The surface covered by the nanobody lay on holo-ACP synthase from Pseudomonas aeruginosa. It was formed by several helices, a short stretch of strand and a tryptophan-bearing loop, and it placed aromatic and aliphatic side chains close to acidic ones. All structures and outcomes described here were computed, and none was confirmed by experiment.

Target sequence: MPESIIKGHGLDIVDVDEFATLFSGEKITFLSRYFTEKELSATPNDQRRFSRLAGRFAAKEATLKALMTAWGDGVSFTDVEILNHSTGAPWVRLHRKLDALAKDKGISEFHISISHTEKLAVASSIAISAS

Starting nanobody sequence: QVQLVESGGGSVQPGGSLRLSCVVSGYTISGFRIGWFRQVPGKGLEWVSGIVGSDGTTYYADSVKGRFTISQDNAKNTVYLQMNSLKPEDTAMYYCAAVPSYSRYPRIFQYWGKGTQVTVSS

Modelled complex:
Amino acid sequence: MPESIIKGHGLDIVDVDEFATLFSGEKITFLSRYFTEKELSATPNDQRRFSRLAGRFAAKEATLKALMTAWGDGVSFTDVEILNHSTGAPWVRLHRKLDALAKDKGISEFHISISHTEKLAVASSIAISAS
Amino acid sequence: QVQLVESGGGSVQPGGSLRLSCVVSGYTISGFRIGWFRQVPGKGLEWVSGIVGSDGTTYYADSVKGRFTISQDNAKNTVYLQMNSLKPEDTAMYYCAAVPSYSRYPRIFQYWGKGTQVTVSS
């Protein structure tokens, strides 16, 4: 039986109000620099939009930490895409250089969990080597 | 108020060179992490290079390593991107961006320039 091996773990916490302020007013157009169109369209435009986006951002950061990579390694936040299964459970799609990095490290999947309140969003990401 | 102004873009043939400048006002670059980003219309924003203003540590995307050099001049409060061996795929709008080193969100840049166009074609 192939064994699953944890290759890394990341955790991140985001203050929802601070996060929302970074995209307030005309800065709302900056969202596309950090989220894919699929991520943005999947987030309902209601009063909880920014707590959900903060959760996705926390998951992106947690996943980068689990990969033990820094911003300076040529990654973009749109290269780590946080999507949902039909059940609502989140999952990670990697793109371009970040996908290649994960494969070079022998990582086949990430297990992520996201939780948030009105004030805080938190996410964890566990990088798994599985066959 | 912090402002970033890029310059130095233009048209060049493949294999050519350009030097981009990012003049920062309203805050010292030694307190920022500063990055260069580029965007082709209809595509996502791509990080190109970064520099930590406090110690001069530099970072590069794999696509530009060995061809591009980021540097800073603290006396002029300016960051440069020297682009050599330019390829058609380097054609894009280039933006400089800055985030305070103390930011809780060091990957969300707070300040952006308006961009400078780089076009590489024969």
């Amino acid at each position: 039986m192939p064994e699953s091996i944890i290759k890394g773990h990341g955790l991140d916490i985001v203050d929802v109000d601070e996060f929302a302020t970074l995209f307030s007013g005309e800065k709302i157009t900056f969202l596309s620099r950090y989220f894919t169109e699929k991520e943005l369209s999947a987030t309902p435009n209601d009063q909880r939009r920014f707590s959900r986006l903060a959760g996705r951002f926390a998951a992106k950061e947690a996943t980068l930490k689990a990969l033990m990579t820094a911003w300076g390694d040529g990654v973009s936040f749109t290269d780590v895409e946080i999507l949902n299964h039909s059940t609502g459970a989140p999952w990670v799609r990697l793109h371009r250089k970040l996908d290649a990095l994960a494969k070079d490290k022998g990582i086949s999947e990430f297990h992520i969990s996201i939780s948030h309140t009105e004030k805080l969003a938190v996410a964890s990401s566990i990088a798994i080597s599985a066959s | 108020q912090v402002q970033l102004v890029e310059s130095g873009g233009g048209s060049v043939q493949p294999g050519g060179s350009l030097r981009l400048s990012c003049v920062v006002s309203g805050y010292t670059i030694s307190g920022f992490r500063i990055g260069w980003f580029r965007q082709v219309p209809g595509k996502g924003l791509e990080w190109v290079s970064g520099i930590v203003g406090s110690d001069g540590t530099t970072y590069y995307a794999d696509s530009v390593k060995g061809r591009f050099t980021i540097s800073q001049d603290n006396a002029k409060n300016t960051v440069y991107l020297q682009m050599n061996s330019l390829k058609p795929e380097d054609t894009a709008m280039y933006y400089c961006a800055a985030v305070p080193s103390y930011s809780r969100y060091p990957r969300i840049f707070q300040y952006w320039g308006k961009g400078t166009q780089v076009t590489v074609s024969s």

Residues were numbered sequentially along each chain, without an antibody numbering scheme. Each design was made from, and compared with, the best one so far, termed the incumbent.

## Design 1: R107K

Arg107, in the binder's CDR3, formed a salt bridge with target Glu61 and lay against Trp71 and Phe77. Its mutation to lysine was predicted to be damaging, and the starting design remained the incumbent. The variant could not be placed reliably on the target. Since lysine kept the positive charge, charge alone was apparently insufficient here.

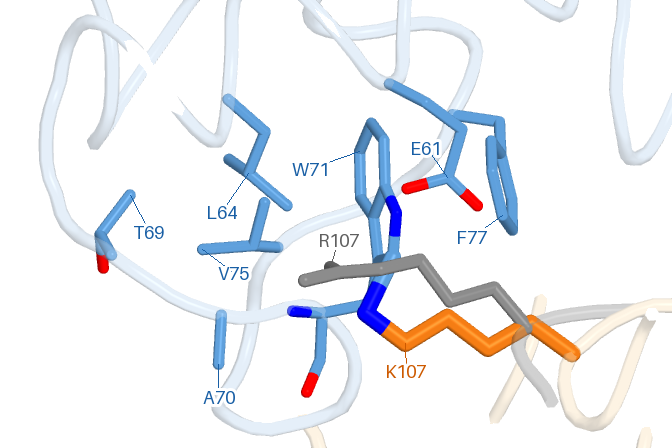
R107K near target Glu61, Trp71 and Phe77, with the old side chain in gray, the new one in orange and target residues in blue. These views use one predicted model apiece and draw its polar contacts as dashes; a bond that most other predictions lack is treated as absent in the text.

## Design 2: R107P

Proline next replaced the same arginine beside target Glu61, Trp71 and Phe77. The prediction was that this was damaging, and it was discarded. No dependable binding mode emerged. Proline restricts the backbone and has little reach, either of which may have compromised the loop's fit.

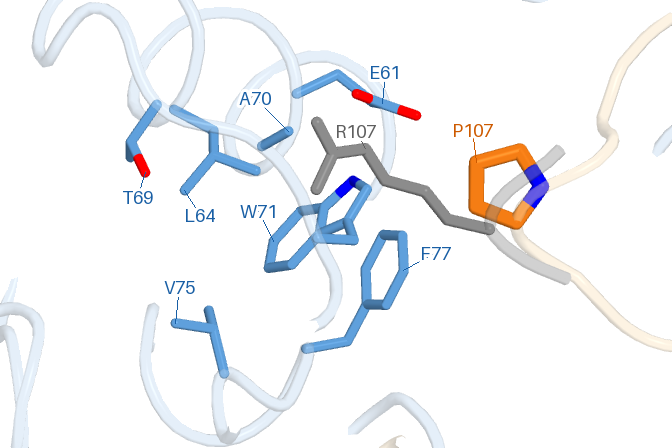
R107P with target Glu61, Leu64, Trp71 and Phe77.

## Design 3: I108L

CDR3 Ile108, which sat among target Phe19, Leu22, Phe23, Tyr34 and Phe57, was changed to leucine. The mutation was predicted to be tolerated but offered no gain and was not retained. Leucine touched the same residues, although binder Tyr105 lost its contact with target Leu22. This hydrophobic patch seemed to accept either isomer.

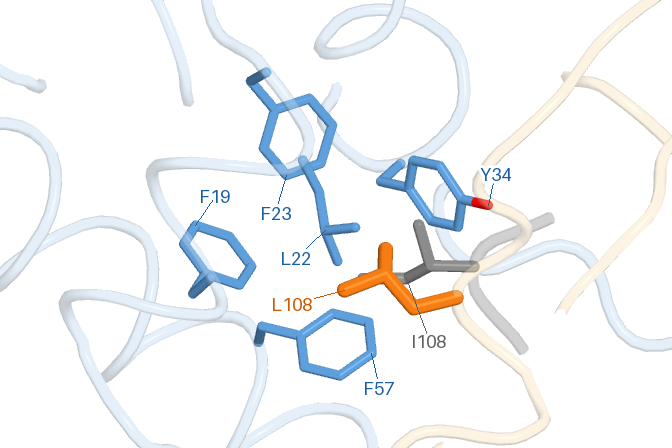
I108L among target Phe19, Leu22, Phe23, Tyr34 and Phe57.

## Design 4: Y59P

In CDR2, Tyr59 rested on target Gly72. Proline in its place was predicted to be tolerated, leaving the incumbent unchanged. Pro59 made no persistent contact with the target, while binder Arg104 gained packing against target Glu18. The tyrosine's contact thus appeared dispensable in this background.

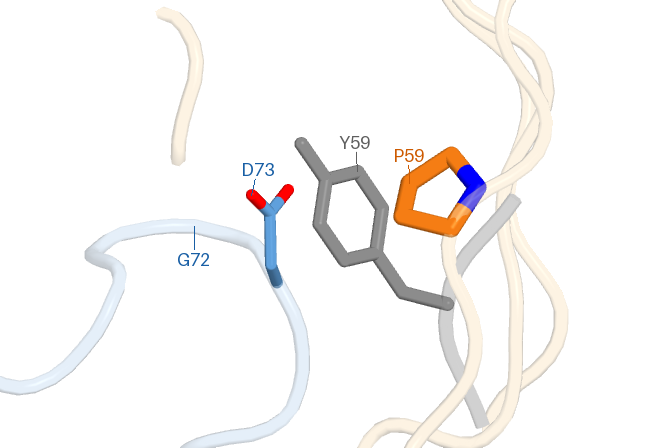
Y59P beside target Gly72 and Asp73.

## Design 5: Y105R

CDR3 Tyr105 lay against target Val14, Glu18 and Leu22, with hydrogen bonds to Glu18 and the Asp15 backbone. Arginine at this position was predicted to be advantageous, and the design became the incumbent.

Arg105 formed salt bridges with target Asp12 and Glu61, hydrogen-bonded to the Ile13 backbone and touched Phe57. Elsewhere, binder Leu45 and Pro106 gained backbone hydrogen bonds to target Thr78 and Trp71, respectively, and binder Tyr59 reached Trp71. Binder Ile108 lost contact with target Phe19 and Phe23. Pairing a long cationic side chain with the acidic residues probably drove the gain, though the wider rearrangement may have contributed.

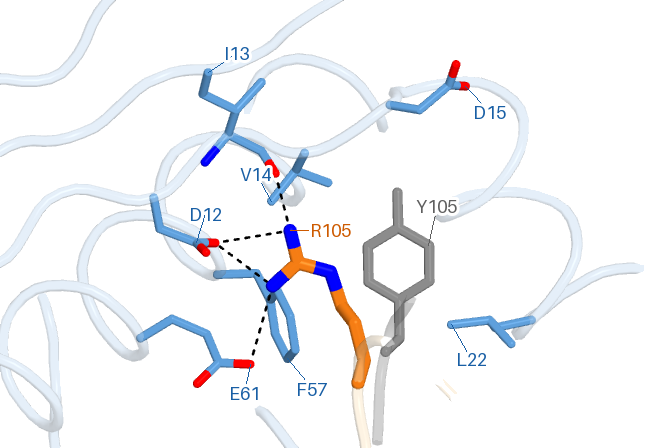
Y105R with target Asp12, Ile13, Val14, Phe57 and Glu61.

## Design 6: R107Q

In the new incumbent, binder Arg107 paired with target Glu61, contacted Leu64 and Phe77, and hydrogen-bonded to Thr69 and the backbones of Thr69 and Ala70. Substitution by glutamine was predicted to be severely damaging and was rejected. The complex could not be modelled with confidence. A shorter, neutral amide plausibly neither reproduced arginine's polar network nor offered good hydrophobic packing in exchange.

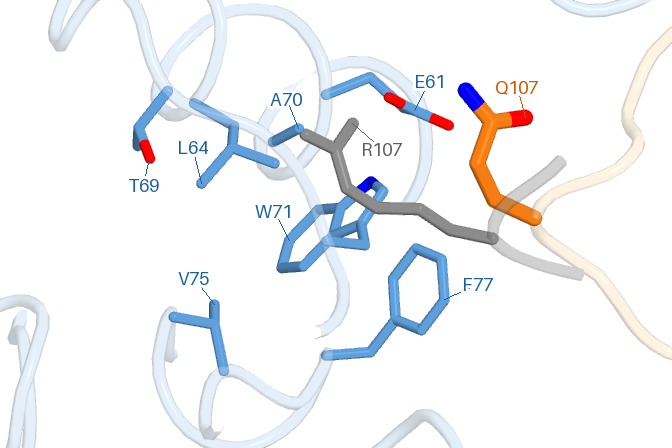
R107Q near target Glu61, Leu64, Thr69, Ala70 and Phe77.

## Design 7: R33T

The binder's Arg33, in CDR1, leaned on target Trp71 and was mutated to threonine. A strongly damaging effect was predicted, so the incumbent stood. The variant had no well-defined orientation on the target. Threonine was perhaps too short to cover the indole ring.

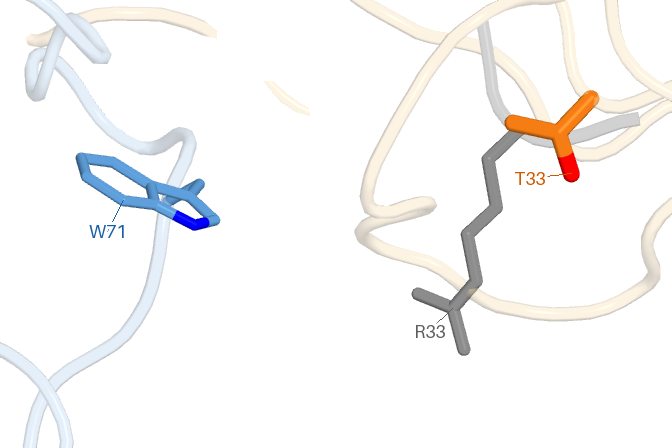
Binder mutation R33T next to target Trp71.

## Design 8: R104K

Lysine replaced CDR3 Arg104, which had paired with target Glu18 in the starting design but had no lasting partner in the incumbent. The exchange was predicted to be tolerated and was not carried forward. Lys104 likewise stayed free of stable target contacts, which probably explained the indifference.

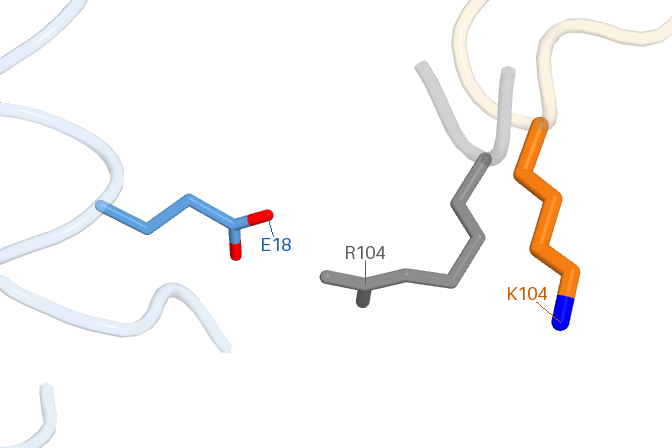
R104K shown with target Glu18.

## Design 9: R33K

Binder Arg33, lying against target Trp71, was this time changed to lysine. This was predicted to be tolerated, and the incumbent kept its arginine. Lys33 preserved the contact with Trp71. Taken with the threonine result, this suggested that the ring favored a long, cationic neighbor, although length and charge were not tested separately.

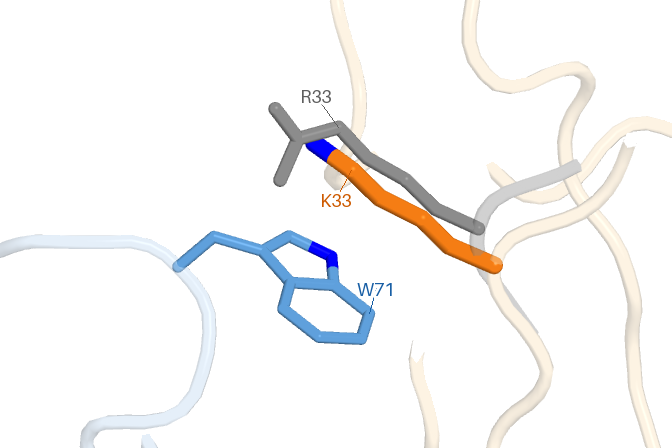
Binder mutation R33K next to target Trp71.

## Design 10: R107L

Leucine was substituted for binder Arg107, with its salt bridge to target Glu61, hydrogen bonds to Thr69 and Ala70, and packing against Leu64 and Phe77. Predicted to be advantageous, the mutation made Y105R/R107L the incumbent.

Leu107 nestled against target Leu64, Thr69 and Trp71. Framework Phe37 gained a contact with target Ser76, while binder Pro106 ceased to pack against Trp71. The site was substantially hydrophobic, and a well-shaped nonpolar side chain may have filled it without the cost of burying a charge. Lysine, glutamine and proline presumably matched neither this fit nor arginine's hydrogen bonds.

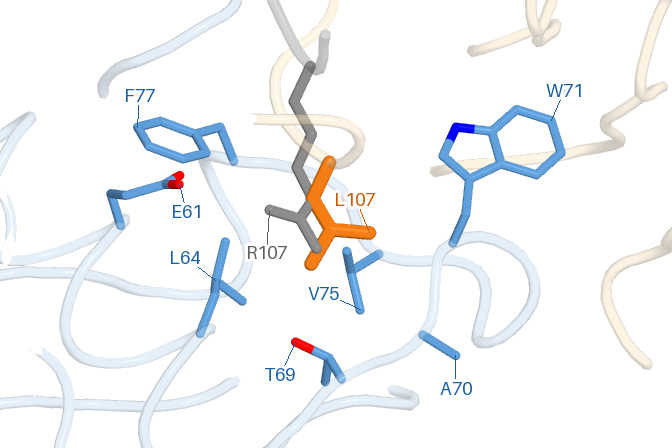
R107L among target Glu61, Leu64, Thr69 and Trp71.

## Design 11: R105T

Binder Arg105 now held a salt bridge to target Asp12 and a hydrogen bond to the Ile13 backbone. Threonine there was predicted to be highly damaging and was not adopted. No credible arrangement of the complex was obtained, possibly because a short, neutral side chain could not replace either interaction.

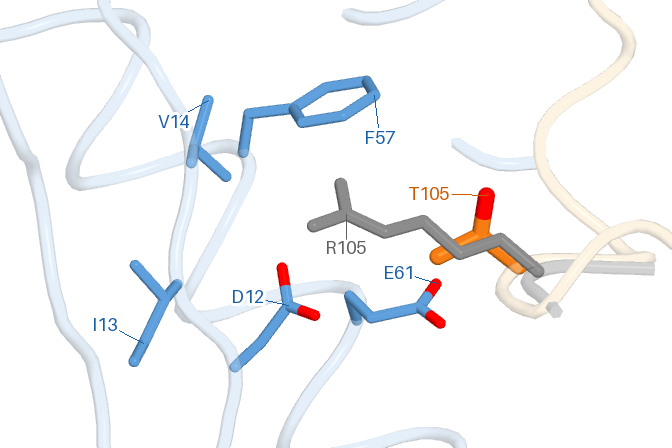
R105T superimposed on the incumbent's pose, near target Asp12, Ile13 and Glu61.

## Design 12: V99T

CDR3 Val99 only grazed target Trp71 and was mutated to the similarly shaped threonine. The change was predicted to be severely damaging, and valine stayed. Thr99 had no consistent target contact. Binder Leu107 gained target Phe77, but binder Phe37, Val52 and Tyr95 lost their respective contacts with target Ser76, Trp71 and Arg33. The marginal original contact did not explain so large an effect; the hydroxyl may have disturbed packing within the nanobody.

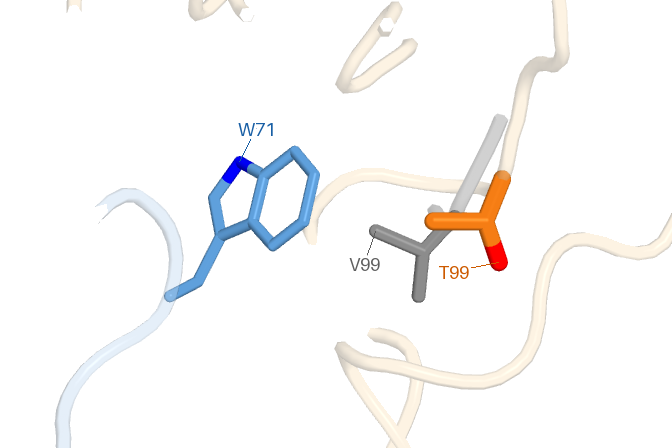
V99T shown with target Trp71.

## Design 13: L107I

Isoleucine replaced binder Leu107, which touched target Leu64, Thr69 and Trp71. The result was predicted to be strongly damaging, and leucine was kept. The variant's position on the target was uncertain. With size and hydrophobicity essentially conserved, branching nearer the backbone was the likely liability.

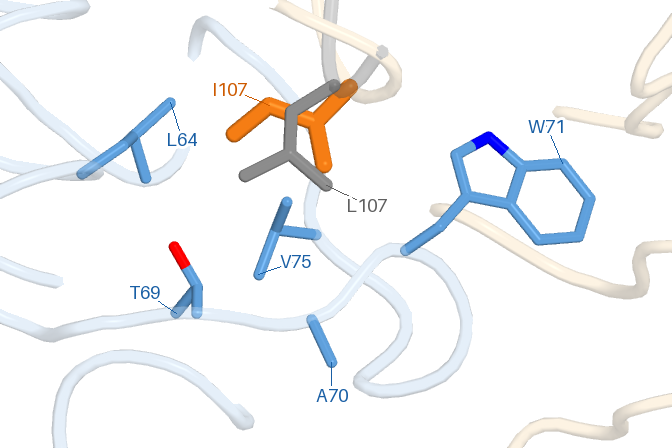
L107I overlaid on the incumbent's pose, beside target Leu64, Thr69 and Trp71.

## Design 14: R105L

Binder Arg105, the partner of target Asp12 and the Ile13 backbone, was changed to leucine. This mutation was predicted to be very damaging and was dropped. Modelling gave no trustworthy complex. Leucine's side chain can form neither a salt bridge nor a hydrogen bond, and probably left the acidic patch unsatisfied.

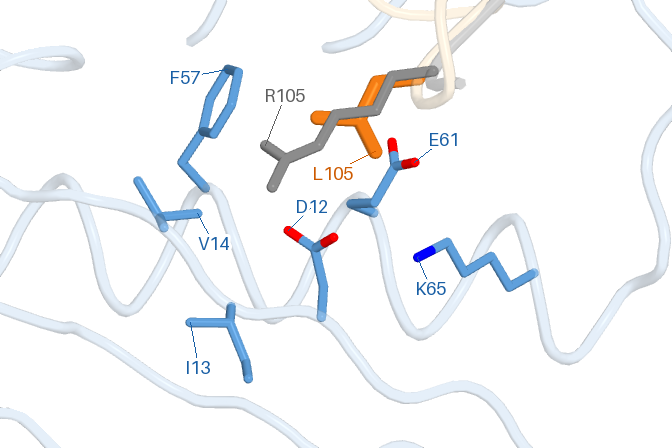
R105L placed on the incumbent's pose, with target Asp12, Ile13, Glu61 and Lys65.

## Design 15: R105Y

The original tyrosine was restored at binder position 105, where arginine engaged target Asp12 and Ile13. The reversion was predicted to be severely damaging, so arginine remained. Unlike the starting design, from which it differed only by R107L, this variant had no reliable binding mode. The benefit of Leu107 may therefore have depended on Arg105, perhaps because the acidic patch needed an arginine from one position or the other.

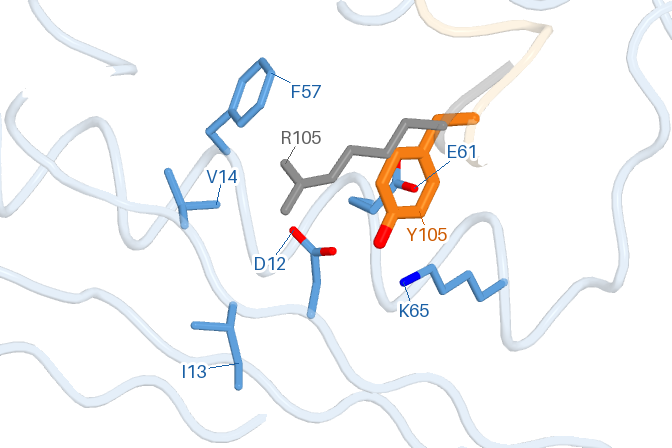
R105Y superimposed on the incumbent's pose, near target Asp12, Ile13, Val14 and Glu61.

## Design 16: Y59E

Glutamate replaced CDR2 Tyr59, which by now contacted target Trp71 as well as Gly72. It was predicted to be highly damaging and was set aside. The nanobody could not be positioned with any certainty. Because proline had been tolerated, albeit in an earlier background, a negative charge beside this target loop, which includes Asp73, was a likelier cause than loss of the ring alone.

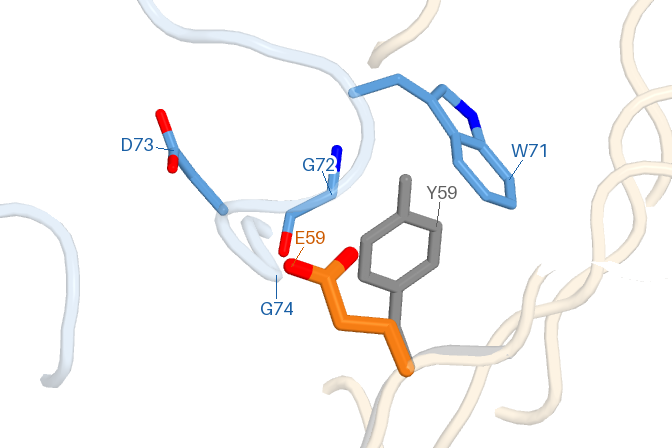
Y59E overlaid on the incumbent's pose, beside target Trp71, Gly72, Asp73 and Gly74.

## Design 17: I108V

Binder Ile108, which in the incumbent lay against target Phe57, Glu61 and Phe77, was shortened to valine. The mutation was predicted to be advantageous and was carried forward. Val108 kept both phenylalanine contacts and no longer touched Glu61. Removing a carbon may have eased crowding near the carboxylate while preserving the hydrophobic packing.

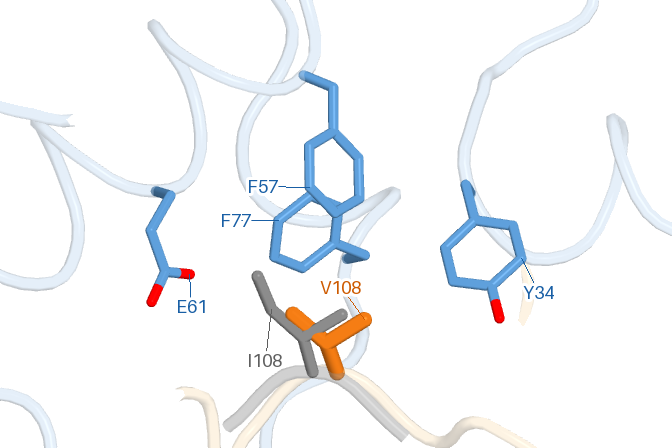
I108V among target Tyr34, Phe57, Glu61 and Phe77.

## The resulting interface

The best design overall was Y105R/R107L/I108V. It was predicted to be far better than the starting nanobody, although its interface was modelled with only moderate confidence.

Final sequence: QVQLVESGGGSVQPGGSLRLSCVVSGYTISGFRIGWFRQVPGKGLEWVSGIVGSDGTTYYADSVKGRFTISQDNAKNTVYLQMNSLKPEDTAMYYCAAVPSYSRRPLVFQYWGKGTQVTVSS

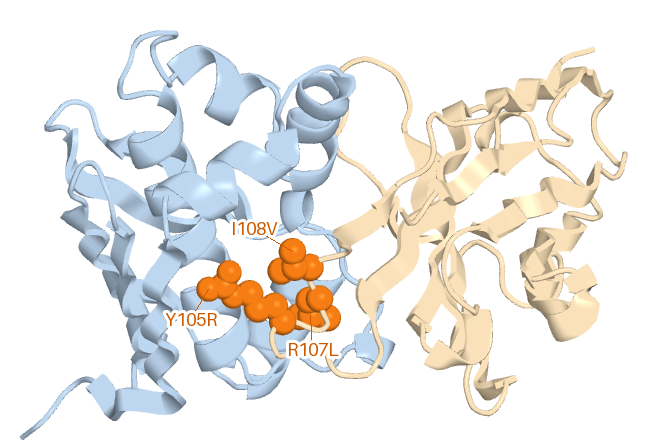
The whole final complex, with the target in pale blue, the binder in pale orange and the side chains that differ from the start as orange spheres.

The predictions favored a CDR3 that met the target's acidic patch with charge and its hydrophobic surface with closely fitted aliphatic groups. This meant arginine at 105 for target Asp12 and the Ile13 backbone, leucine at 107 for Leu64, Thr69, Trp71 and Val75, and a compact valine at 108 for Phe57 and Phe77.

Target Trp71 was a second focus, surrounded by binder Arg33, Val52, Tyr59 and Phe109. Here the models preferred arginine or lysine at binder position 33 and valine at nearby 99. Framework residues, which were not varied, extended the interface: Leu45 made backbone hydrogen bonds to target Ser76 and Thr78, and Trp112 engaged target Phe30, Arg33 and Tyr34.

The predictions argued against neutral replacements at binder position 105, threonine at 33 or 99, and glutamate at 59. At 107 they disfavored lysine, glutamine, proline and even isoleucine, which suggested that neither charge nor hydrophobicity sufficed there without a matching shape.